Antibody variants against a DUF4325 domain-containing protein

The surface that this antibody covers on its target, a DUF4325 domain-containing protein from Bacteroidaceae, centres on a short strand, the loops at either end of it and the two flanking helices. The binder is an Fv made of heavy and light variable domains. All structures and binding effects described here are predicted by computation, and none was measured in a laboratory.

Target sequence: MNEMIKLYDLFGTEIRSRSNADVLREKILDCNISIIDLSQITFISRSFADELCNLSESENIKIYNAKGIVKNMLSIVSESRKNKRIRKTDNAEMKEFSDFKSLSNFLSTIS

Starting design: VH: QVQLVQSGAEVKKPGASVKVSCKAFGYTFTKYAIHWVRQAPGQGLEWVGWILPKKGLTNYAQKFQGRVTMTRDTSISTAYMELSRLRSDDTAVYYCARTATSDRWLDNLGYWGQGTMVTVSS VL: DIQMTQSPSSVSASVGDRVTIACRASQSIDNNLNWYQQRPGKAPQLLIYAANKLQSGVPSRFSGSGSGTDFTLTINSLQPEDFATYYCQQGQSLHSTFGGGTKLEIK

In silico complex, binder last:
């Protein structure tokens, strides 16, 4: 069953808070959402876009109606995520971490 | 390298069903959508639908609703398209195709199977 | 469903010519327009995605433009291997659709 959620109904036209990704994650899991509709969304933050990419991969979700600035942000984040994976793999022995969150995530995966 | 290998040609009578397979090589099967596209002889491309293999989610063109079923077997990295109640205008080459990226907002079909000819004649 | 109209249905041109092929959507599809090349007897191959982005391995003589409803594919300095049929495809809606195709014949 193709359960769809329109993000405008949850968040309005702009999505700037990282905590909105937690709300979305709960909704996807509770309602078995498989399609995200970005109609009427005019802005998303980089952090929300990153979490949206995470969710789409982990929950096998299709995304529709991304356009303009929103689609551009998703593309930038998607490219950036590929580059971060390459860095982490290449620098297993000589790692340069770009921020505290990236370092914290690394440390939590090895403990 | 990414490769999609389809099952062989089929000859069917009107009213029968056909099931075409598409075996995937060279990538993580569950990360990318598989689309099905057909082409009648001398005609253009017609989108049939897609499947997301991880959970088996499907989406079909309205024209094929109720006659097409897309499935997959993740253990052998194989997608299937079954078309029932065949008629002569279902005669076509049926292609499977994978999206070029795993980005879920793009439906650009970067890799194509060789096609499977399905002929429906009495 | 979003209807995709291609024009012309066929075109004949010489090696070295500049050729343009048009695709019109029945409603806005933003930049969610892909172009494919299909040589006789072969499966289609992706040329352009997101209206103007060149797929890896595609020669730079191919380019795409447009947004909204009107799109073009341009081939600069036509080569003999460009003899093929070209299709546009929209991915904006849940039900994707292809244009009717444009057959390019080389003199």
């Amino acid at each position: 069953m193709n359960e769809m959620i329109k993000l405008y109904d949850l968040f309005g036209t702009e999505i700037r808070s990282r905590s909105n990704a937690d709300v979305l994650r709960e909704k996807i899991l509770d309602c078995n959402i498989s399609i995200i509709d970005l109609s009427q969304i005019t802005f998303i933050s980089r952090s929300f876009a990153d979490e949206l990419c995470n969710l789409s991969e982990s929950e096998n979700i299709k995304i529709y109606n991304a356009k303009g600035i929103v689609k551009n942000m998703l593309s930038i984040v998607s490219e950036s995520r590929k580059n971060k994976r390459i860095r982490k793999t290449d620098n297993a022995e000589m790692k340069e971490f770009s921020d505290f969150k990236s370092l914290s995530n690394f440390l939590s995966t090895i403990s | 390298q990414v490769q999609l290998v389809q099952s062989g040609a089929e000859v069917k009578k009107p009213g029968a069903s056909v099931k075409v397979s598409c075996k995937a090589f060279g990538y993580t099967f569950t990360k990318y959508a598989i689309h099905w596209v057909r082409q009648a002889p001398g005609q253009g491309l017609e989108w049939v639908g897609w499947i997301l293999p991880k959970k088996g989610l499907t989406n079909y063109a309205q024209k094929f609703q109720g006659r097409v079923t897309m499935t997959r077997d993740t253990s052998i990295s194989t997608a299937y398209m079954e078309l029932s109640r065949l008629r002569s205008d279902d005669t076509a080459v049926y292609y499977c195709a994978r999206t070029a990226t795993s980005d879920r907002w793009l439906d650009n079909l970067g890799y194509w199977g060789q096609g499977t000819m399905v002929t429906v004649s009495s | 469903d979003i209807q995709m109209t291609q024009s012309p249905s066929s075109v004949s041109a010489s090696v070295g010519d500049r050729v343009t092929i048009a695709c019109r959507a029945s409603q806005s599809i933003d930049n969610n327009l892909n172009w494919y090349q299909q040589r006789p007897g072969k499966a289609p191959q992706l040329l352009i995605y997101a209206a103007n982005k060149l797929q890896s391995g595609v020669p730079s003589r191919f380019s795409g433009s447009g947004s909204g409803t009107d799109f073009t594919l341009t081939i600069n300095s036509l080569q003999p291997e460009d003899f093929a049929t070209y299709y546009c495809q929209q991915g904006q809606s849940l039900h994707s659709t292809f244009g009717g195709g444009t057959k390019l014949e080389i003199k």

Numbering runs sequentially along each chain, without an antibody numbering scheme. Binder residues are labelled heavy or light, and unlabelled residues belong to the target. At the start, CDR-H2 lies around N60 and K62, CDR-H3 spans the strand at I63 and the neighbouring helices, and the light chain reaches Y64, K67 and K71. Each mutant is made from and compared with the working design, the best one so far.

The first mutant carries heavy T58→Y in CDR-H2, where the threonine backbone hydrogen-bonds to N2. It ranks about level with the start and is not kept. Tyrosine makes the same backbone bond, which probably depends little on the side chain.

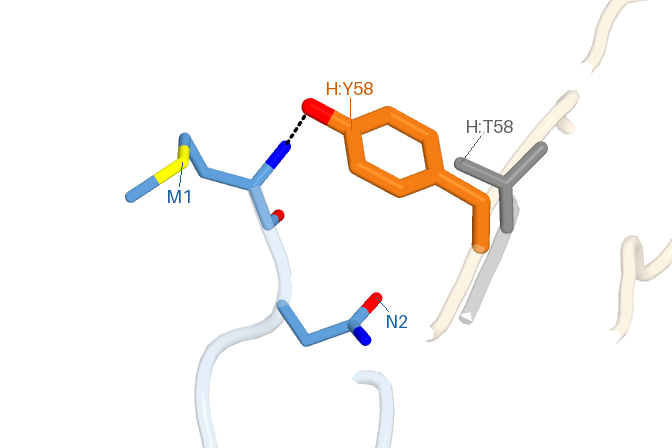
Heavy T58→Y beside M1 and N2, with the old side chain in gray, the new one in orange and target residues in blue. The close-ups each come from a single predicted structure, whose polar contacts are dashed; only those that persist from model to model count as bonds in the text.

Heavy W105→S replaces a CDR-H3 tryptophan that rests against C53, I63, K71, L74 and S78. The mutant ranks worse, so tryptophan stays. Serine touches I63 and bonds to K71 through its backbone, but seems too short to reach the rest of this patch. The hydrogen bond from light N31 to K71 also disappears.

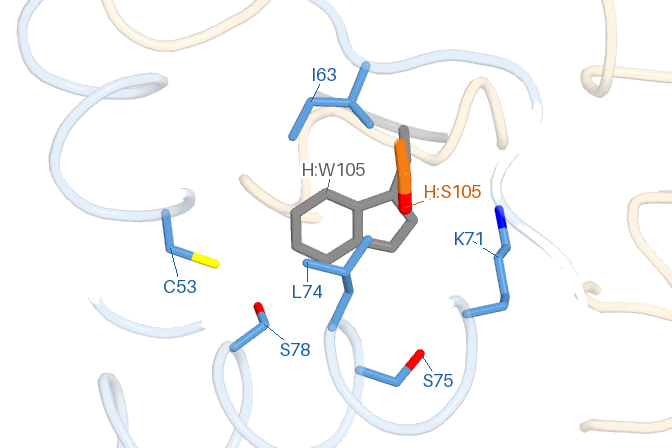
Heavy W105→S among C53, I63, K71, L74 and S78.

In CDR-H1, heavy A33→D alters an alanine with no consistent target contact. The result is a predicted gain, and this mutant becomes the working design. Aspartate forms a salt bridge with K62, which already pairs with heavy D107. The likely benefit is added charge complementarity from a previously idle position.

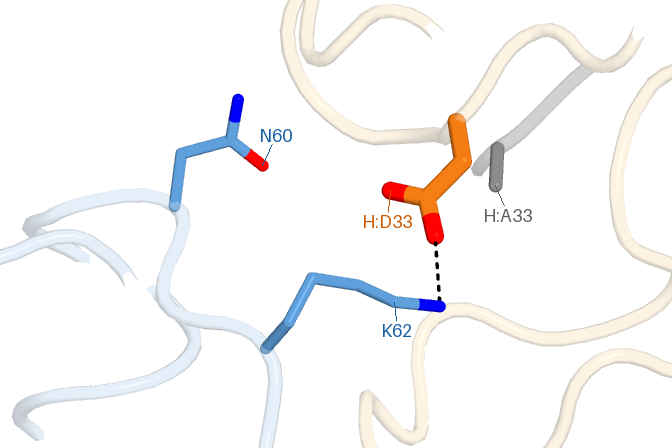
Heavy A33→D near N60 and K62.

The next mutant combines heavy L52→Y and heavy R104→K. The CDR-H2 leucine lies against N60 and K62, while the CDR-H3 arginine hydrogen-bonds to N60, touches I61 and K62, and pairs its backbone with that of I63. This combination scores far below the working design and is dropped. Its placement on the target is too uncertain for contacts to explain the loss, and neither mutation can be singled out.

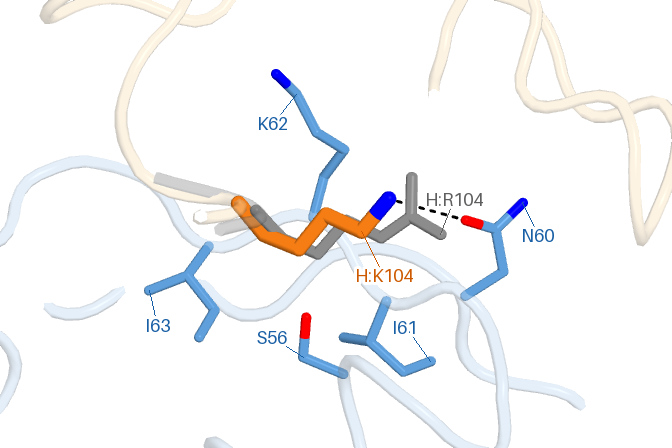
Heavy R104→K with S56, N60, I61, K62 and I63.

Heavy D103→A removes a CDR-H3 carboxylate that hydrogen-bonds to S78 on a helix. The mutant is predicted to bind more weakly and is set aside. Alanine only grazes S78, and its methyl group cannot accept a hydrogen bond, which probably accounts for the loss. Heavy K31 also comes close to the similarly charged R85.

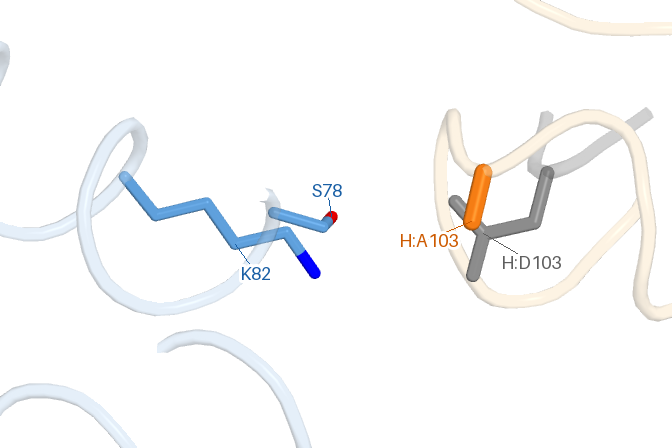
Heavy D103→A beside S78 and K82.

Heavy L52→G and heavy K54→E come together in CDR-H2, where the leucine contacts N60 and K62, and the lysine lies along N60 and bonds to the S58 backbone. The pair ranks worse and is not retained. Glycine makes no lasting contact, and glutamate merely brushes N60. Lost packing, the missing hydrogen-bond donor or both could be responsible.

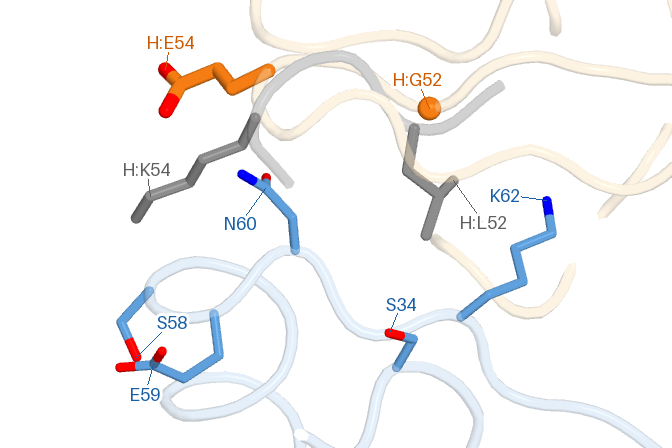
Heavy L52→G and heavy K54→E near S58, E59, N60 and K62.

Heavy R104→P is paired with light N32→D. The arginine contacts the stretch from N60 to I63, and the CDR-L1 asparagine hydrogen-bonds to K71. This mutant scores above the working design, and both mutations are carried forward. Proline keeps the backbone bond with I63 and fits against S56, I61, K62 and I63, while aspartate forms a salt bridge with K71. Light Q92 also engages N65. A stiffer loop and the new charge pair may each help, but their contributions cannot be separated.

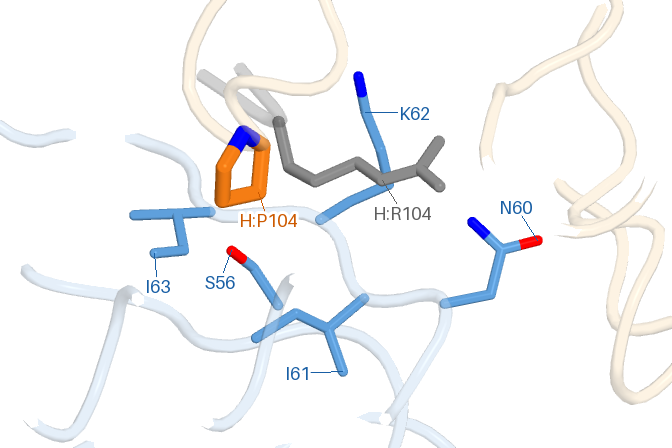
Heavy R104→P with S56, N60, I61, K62 and I63.

Heavy P53→T and heavy W105→E change a CDR-H2 proline that skims N60 and the tryptophan lying among C53, I63, K71, L74 and S78. The ranking hardly moves, and neither is adopted. Threonine remains peripheral. Glutamate contacts I63 and L74, bonds to K71 through its backbone, and hydrogen-bonds to S78 as heavy D103 lets go of it. Its reach to L74 and S78 may explain why it is tolerated in this pair when serine alone is not.

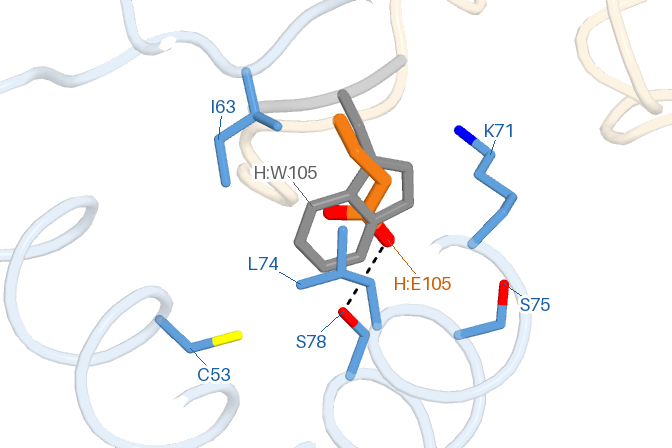
Heavy W105→E among C53, I63, K71, L74 and S78.

Light Q92→L affects a CDR-L3 glutamine that lies against N65 and K67 and hydrogen-bonds to the backbones of N65 and A66. Predicted binding is essentially unchanged, and glutamine stays. Leucine gives up the side-chain hydrogen bonds but preserves the packing and the backbone pairing with N65, which appear to be sufficient.

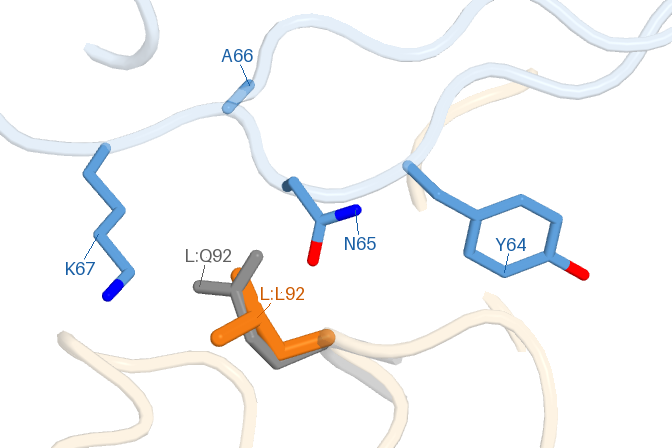
Light Q92→L beside Y64, N65, A66 and K67.

Heavy P104→Y replaces the proline that sits against S56, I61, K62 and I63. A large predicted loss follows, so proline remains. Tyrosine retains the backbone bond with I63, but its packing shifts to S56, E57 and I61, and light Q92 loses its backbone pairing with N65. The bulky ring may fit poorly enough to disturb the light chain as well.

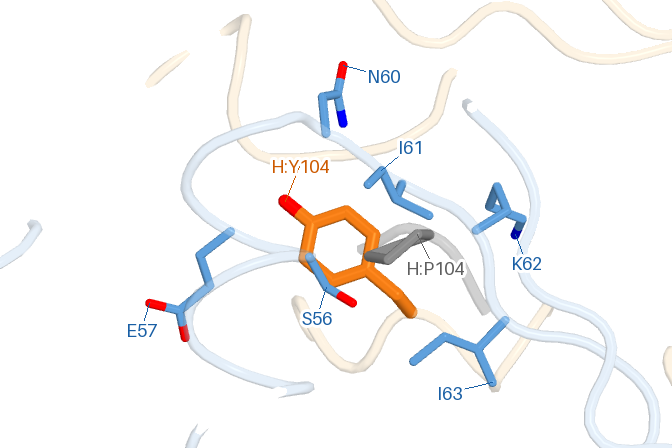
Heavy P104→Y with S56, E57, I61, K62 and I63.

Heavy L57→D changes a CDR-H2 leucine in contact with S34. The mutant is predicted to bind more tightly and becomes the working design. Aspartate touches the same serine without a new bond, so the contacts do not explain the gain. A small charged side chain may simply suit this polar loop better than a hydrophobic one.

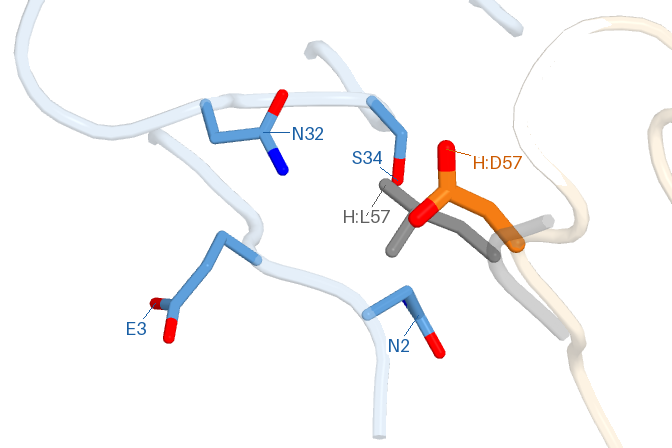
Heavy L57→D near N2, E3, N32 and S34.

Heavy K54→Q and light D32→W replace, respectively, the lysine that bonds to S58 and N60 and the aspartate paired with K71. Together they rank far worse and are discarded. Glutamine reproduces the lysine's contacts. Tryptophan lies against A66 and K71 and bonds to the A66 backbone, but the salt bridge is gone, and CDR-H3 loses contacts with K62 and K71. This points toward the light-chain mutation, although no mutant isolates it.

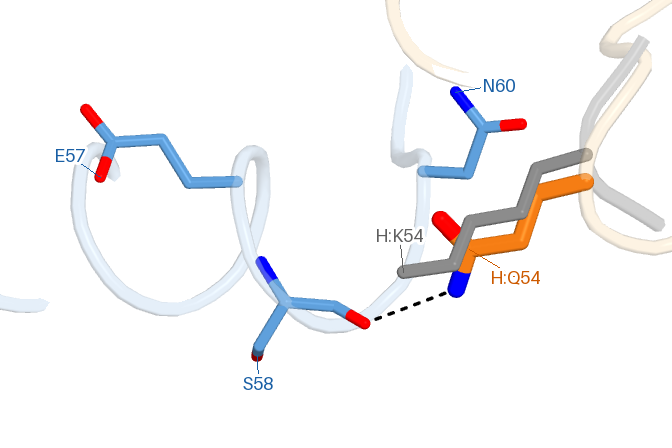
Heavy K54→Q beside E57, S58 and N60.

Light Q92→L recurs, now in the design carrying heavy D57, where glutamine still contacts N65, A66 and K67. It scores about even with the working design and is not taken up. Leucine again preserves the packing and the backbone pairing with N65, suggesting that the side-chain amide is dispensable.

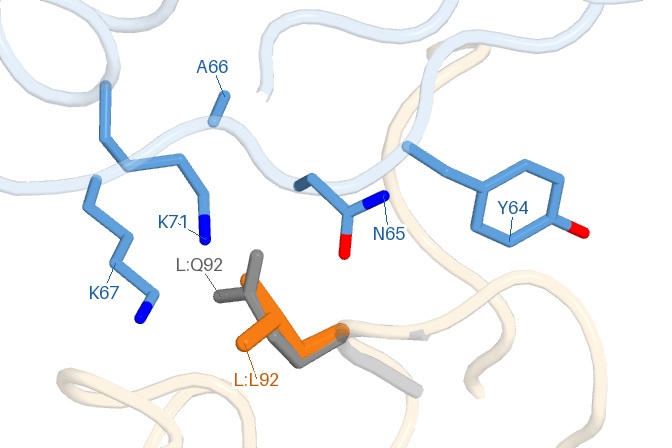
Light Q92→L with N65, A66, K67 and K71.

Light D30→E lengthens a CDR-L1 side chain that touches K67 and hydrogen-bonds to the G68 backbone. The outcome is a predicted loss, and aspartate is retained. Glutamate makes the same contacts, but heavy W105 parts from K71, and light Q92 loses its contact with K67 and its side-chain bond to N65. Accommodating the extra methylene may displace nearby parts of the interface.

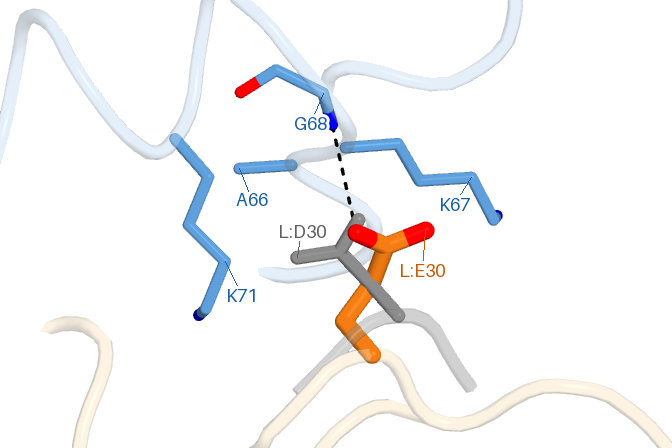
Light D30→E beside A66, K67, G68 and K71.

Heavy P53→T next appears alone, at the proline on the fringe of N60. It ranks much like the working design, which stays unchanged. Threonine is just as marginal a contact. Nearby, heavy K55 exchanges its salt bridge with E59 for contact with S34 and bonds to the I33 and E59 backbones, apparently an even trade.

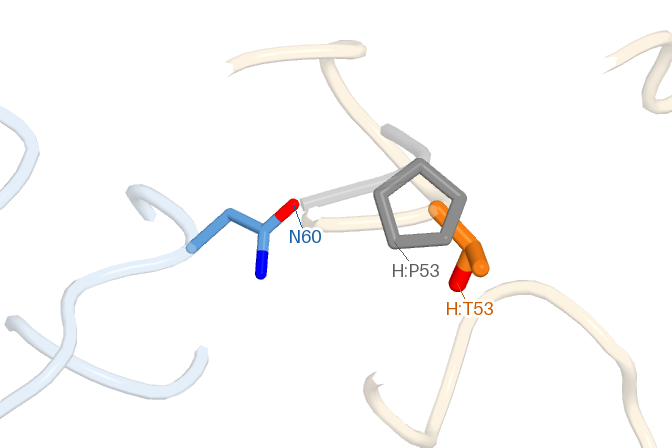
Heavy P53→T next to N60.

Heavy P104→N substitutes for the proline, which here contacts S56, K62 and I63. The mutant is predicted to bind much more weakly and is not kept. Asparagine holds the I63 backbone bond and adds hydrogen bonds to S56 and I61, yet heavy L106 loses its backbone bond to K62 and heavy D107 its packing against Y64. As with tyrosine, removing the proline ring may cost CDR-H3 a favourable shape.

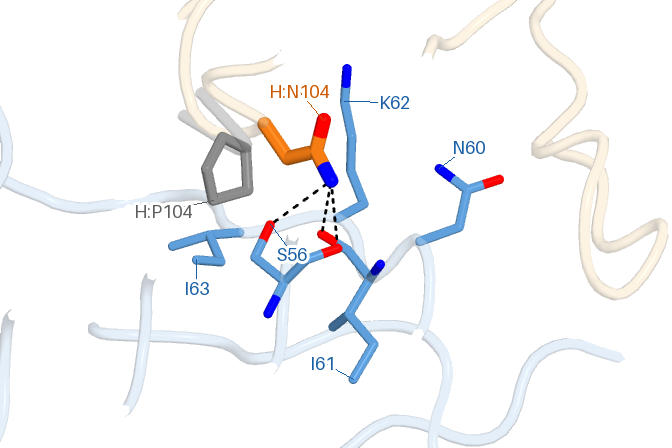
Heavy P104→N with S56, I61, K62 and I63, the old binder superimposed on the new pose.

Heavy D107→M accompanies light D30→W. The CDR-H3 aspartate forms a salt bridge with K62 and a hydrogen bond with Y64, while the CDR-L1 aspartate touches K67 and bonds to the G68 backbone. The mutant scores below the working design and is dropped. Methionine scarcely reaches K62 and Y64, tryptophan rests on K67 and G68 without the hydrogen bond, and light Q92 disengages from N65. Lost polar contacts at either site could explain the result.

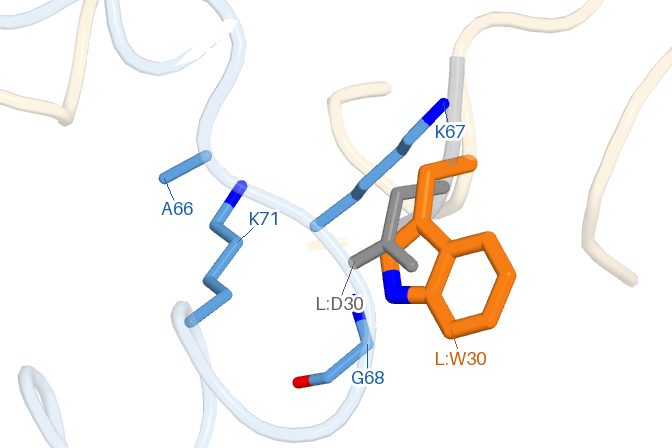
Light D30→W beside A66, K67, G68 and K71.

The best design of the series therefore carries heavy A33→D, heavy L57→D, heavy R104→P and light N32→D. It ranks far better than the start, and its interface is predicted with confidence.

Final design: VH: QVQLVQSGAEVKKPGASVKVSCKAFGYTFTKYDIHWVRQAPGQGLEWVGWILPKKGDTNYAQKFQGRVTMTRDTSISTAYMELSRLRSDDTAVYYCARTATSDPWLDNLGYWGQGTMVTVSS VL: DIQMTQSPSSVSASVGDRVTIACRASQSIDNDLNWYQQRPGKAPQLLIYAANKLQSGVPSRFSGSGSGTDFTLTINSLQPEDFATYYCQQGQSLHSTFGGGTKLEIK

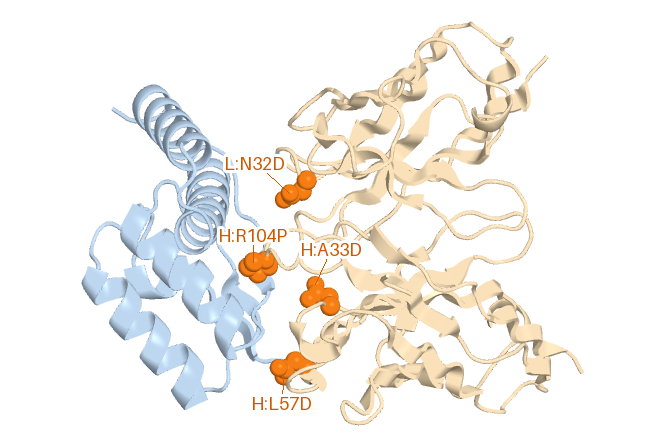
The whole final complex, with the target in pale blue, the binder in pale orange and side chains that differ from the start as orange spheres.

The predictions favour a binder that meets the target's lysines with carboxylates: heavy D33 and heavy D107 at K62, and light D32 at K71. Of these, only heavy D33 is supported by a single mutation. Aspartate is also preferred to alanine at heavy 103, where it bonds to S78, to leucine at heavy 57 beside S34, and to the longer glutamate at light 30 beside G68.

At the centre, the favoured CDR-H3 pairs its backbone with I63 and has proline at heavy 104. Heavy 105 appears to need a side chain that reaches from I63 to L74 and S78, as tryptophan does, although it need not be aromatic. Heavy L52 and heavy K54 cover N60, and heavy W50 and light L94, neither of them varied, supply large hydrophobic side chains around I35 and Y64. Heavy 53, heavy 58 and light 92 tolerate the substitutions tried. The predictions argue against tyrosine or asparagine at heavy 104, serine at heavy 105, stripping the CDR-H2 contacts around N60, and combinations that exchange the lysine-facing aspartates for bulky hydrophobic residues.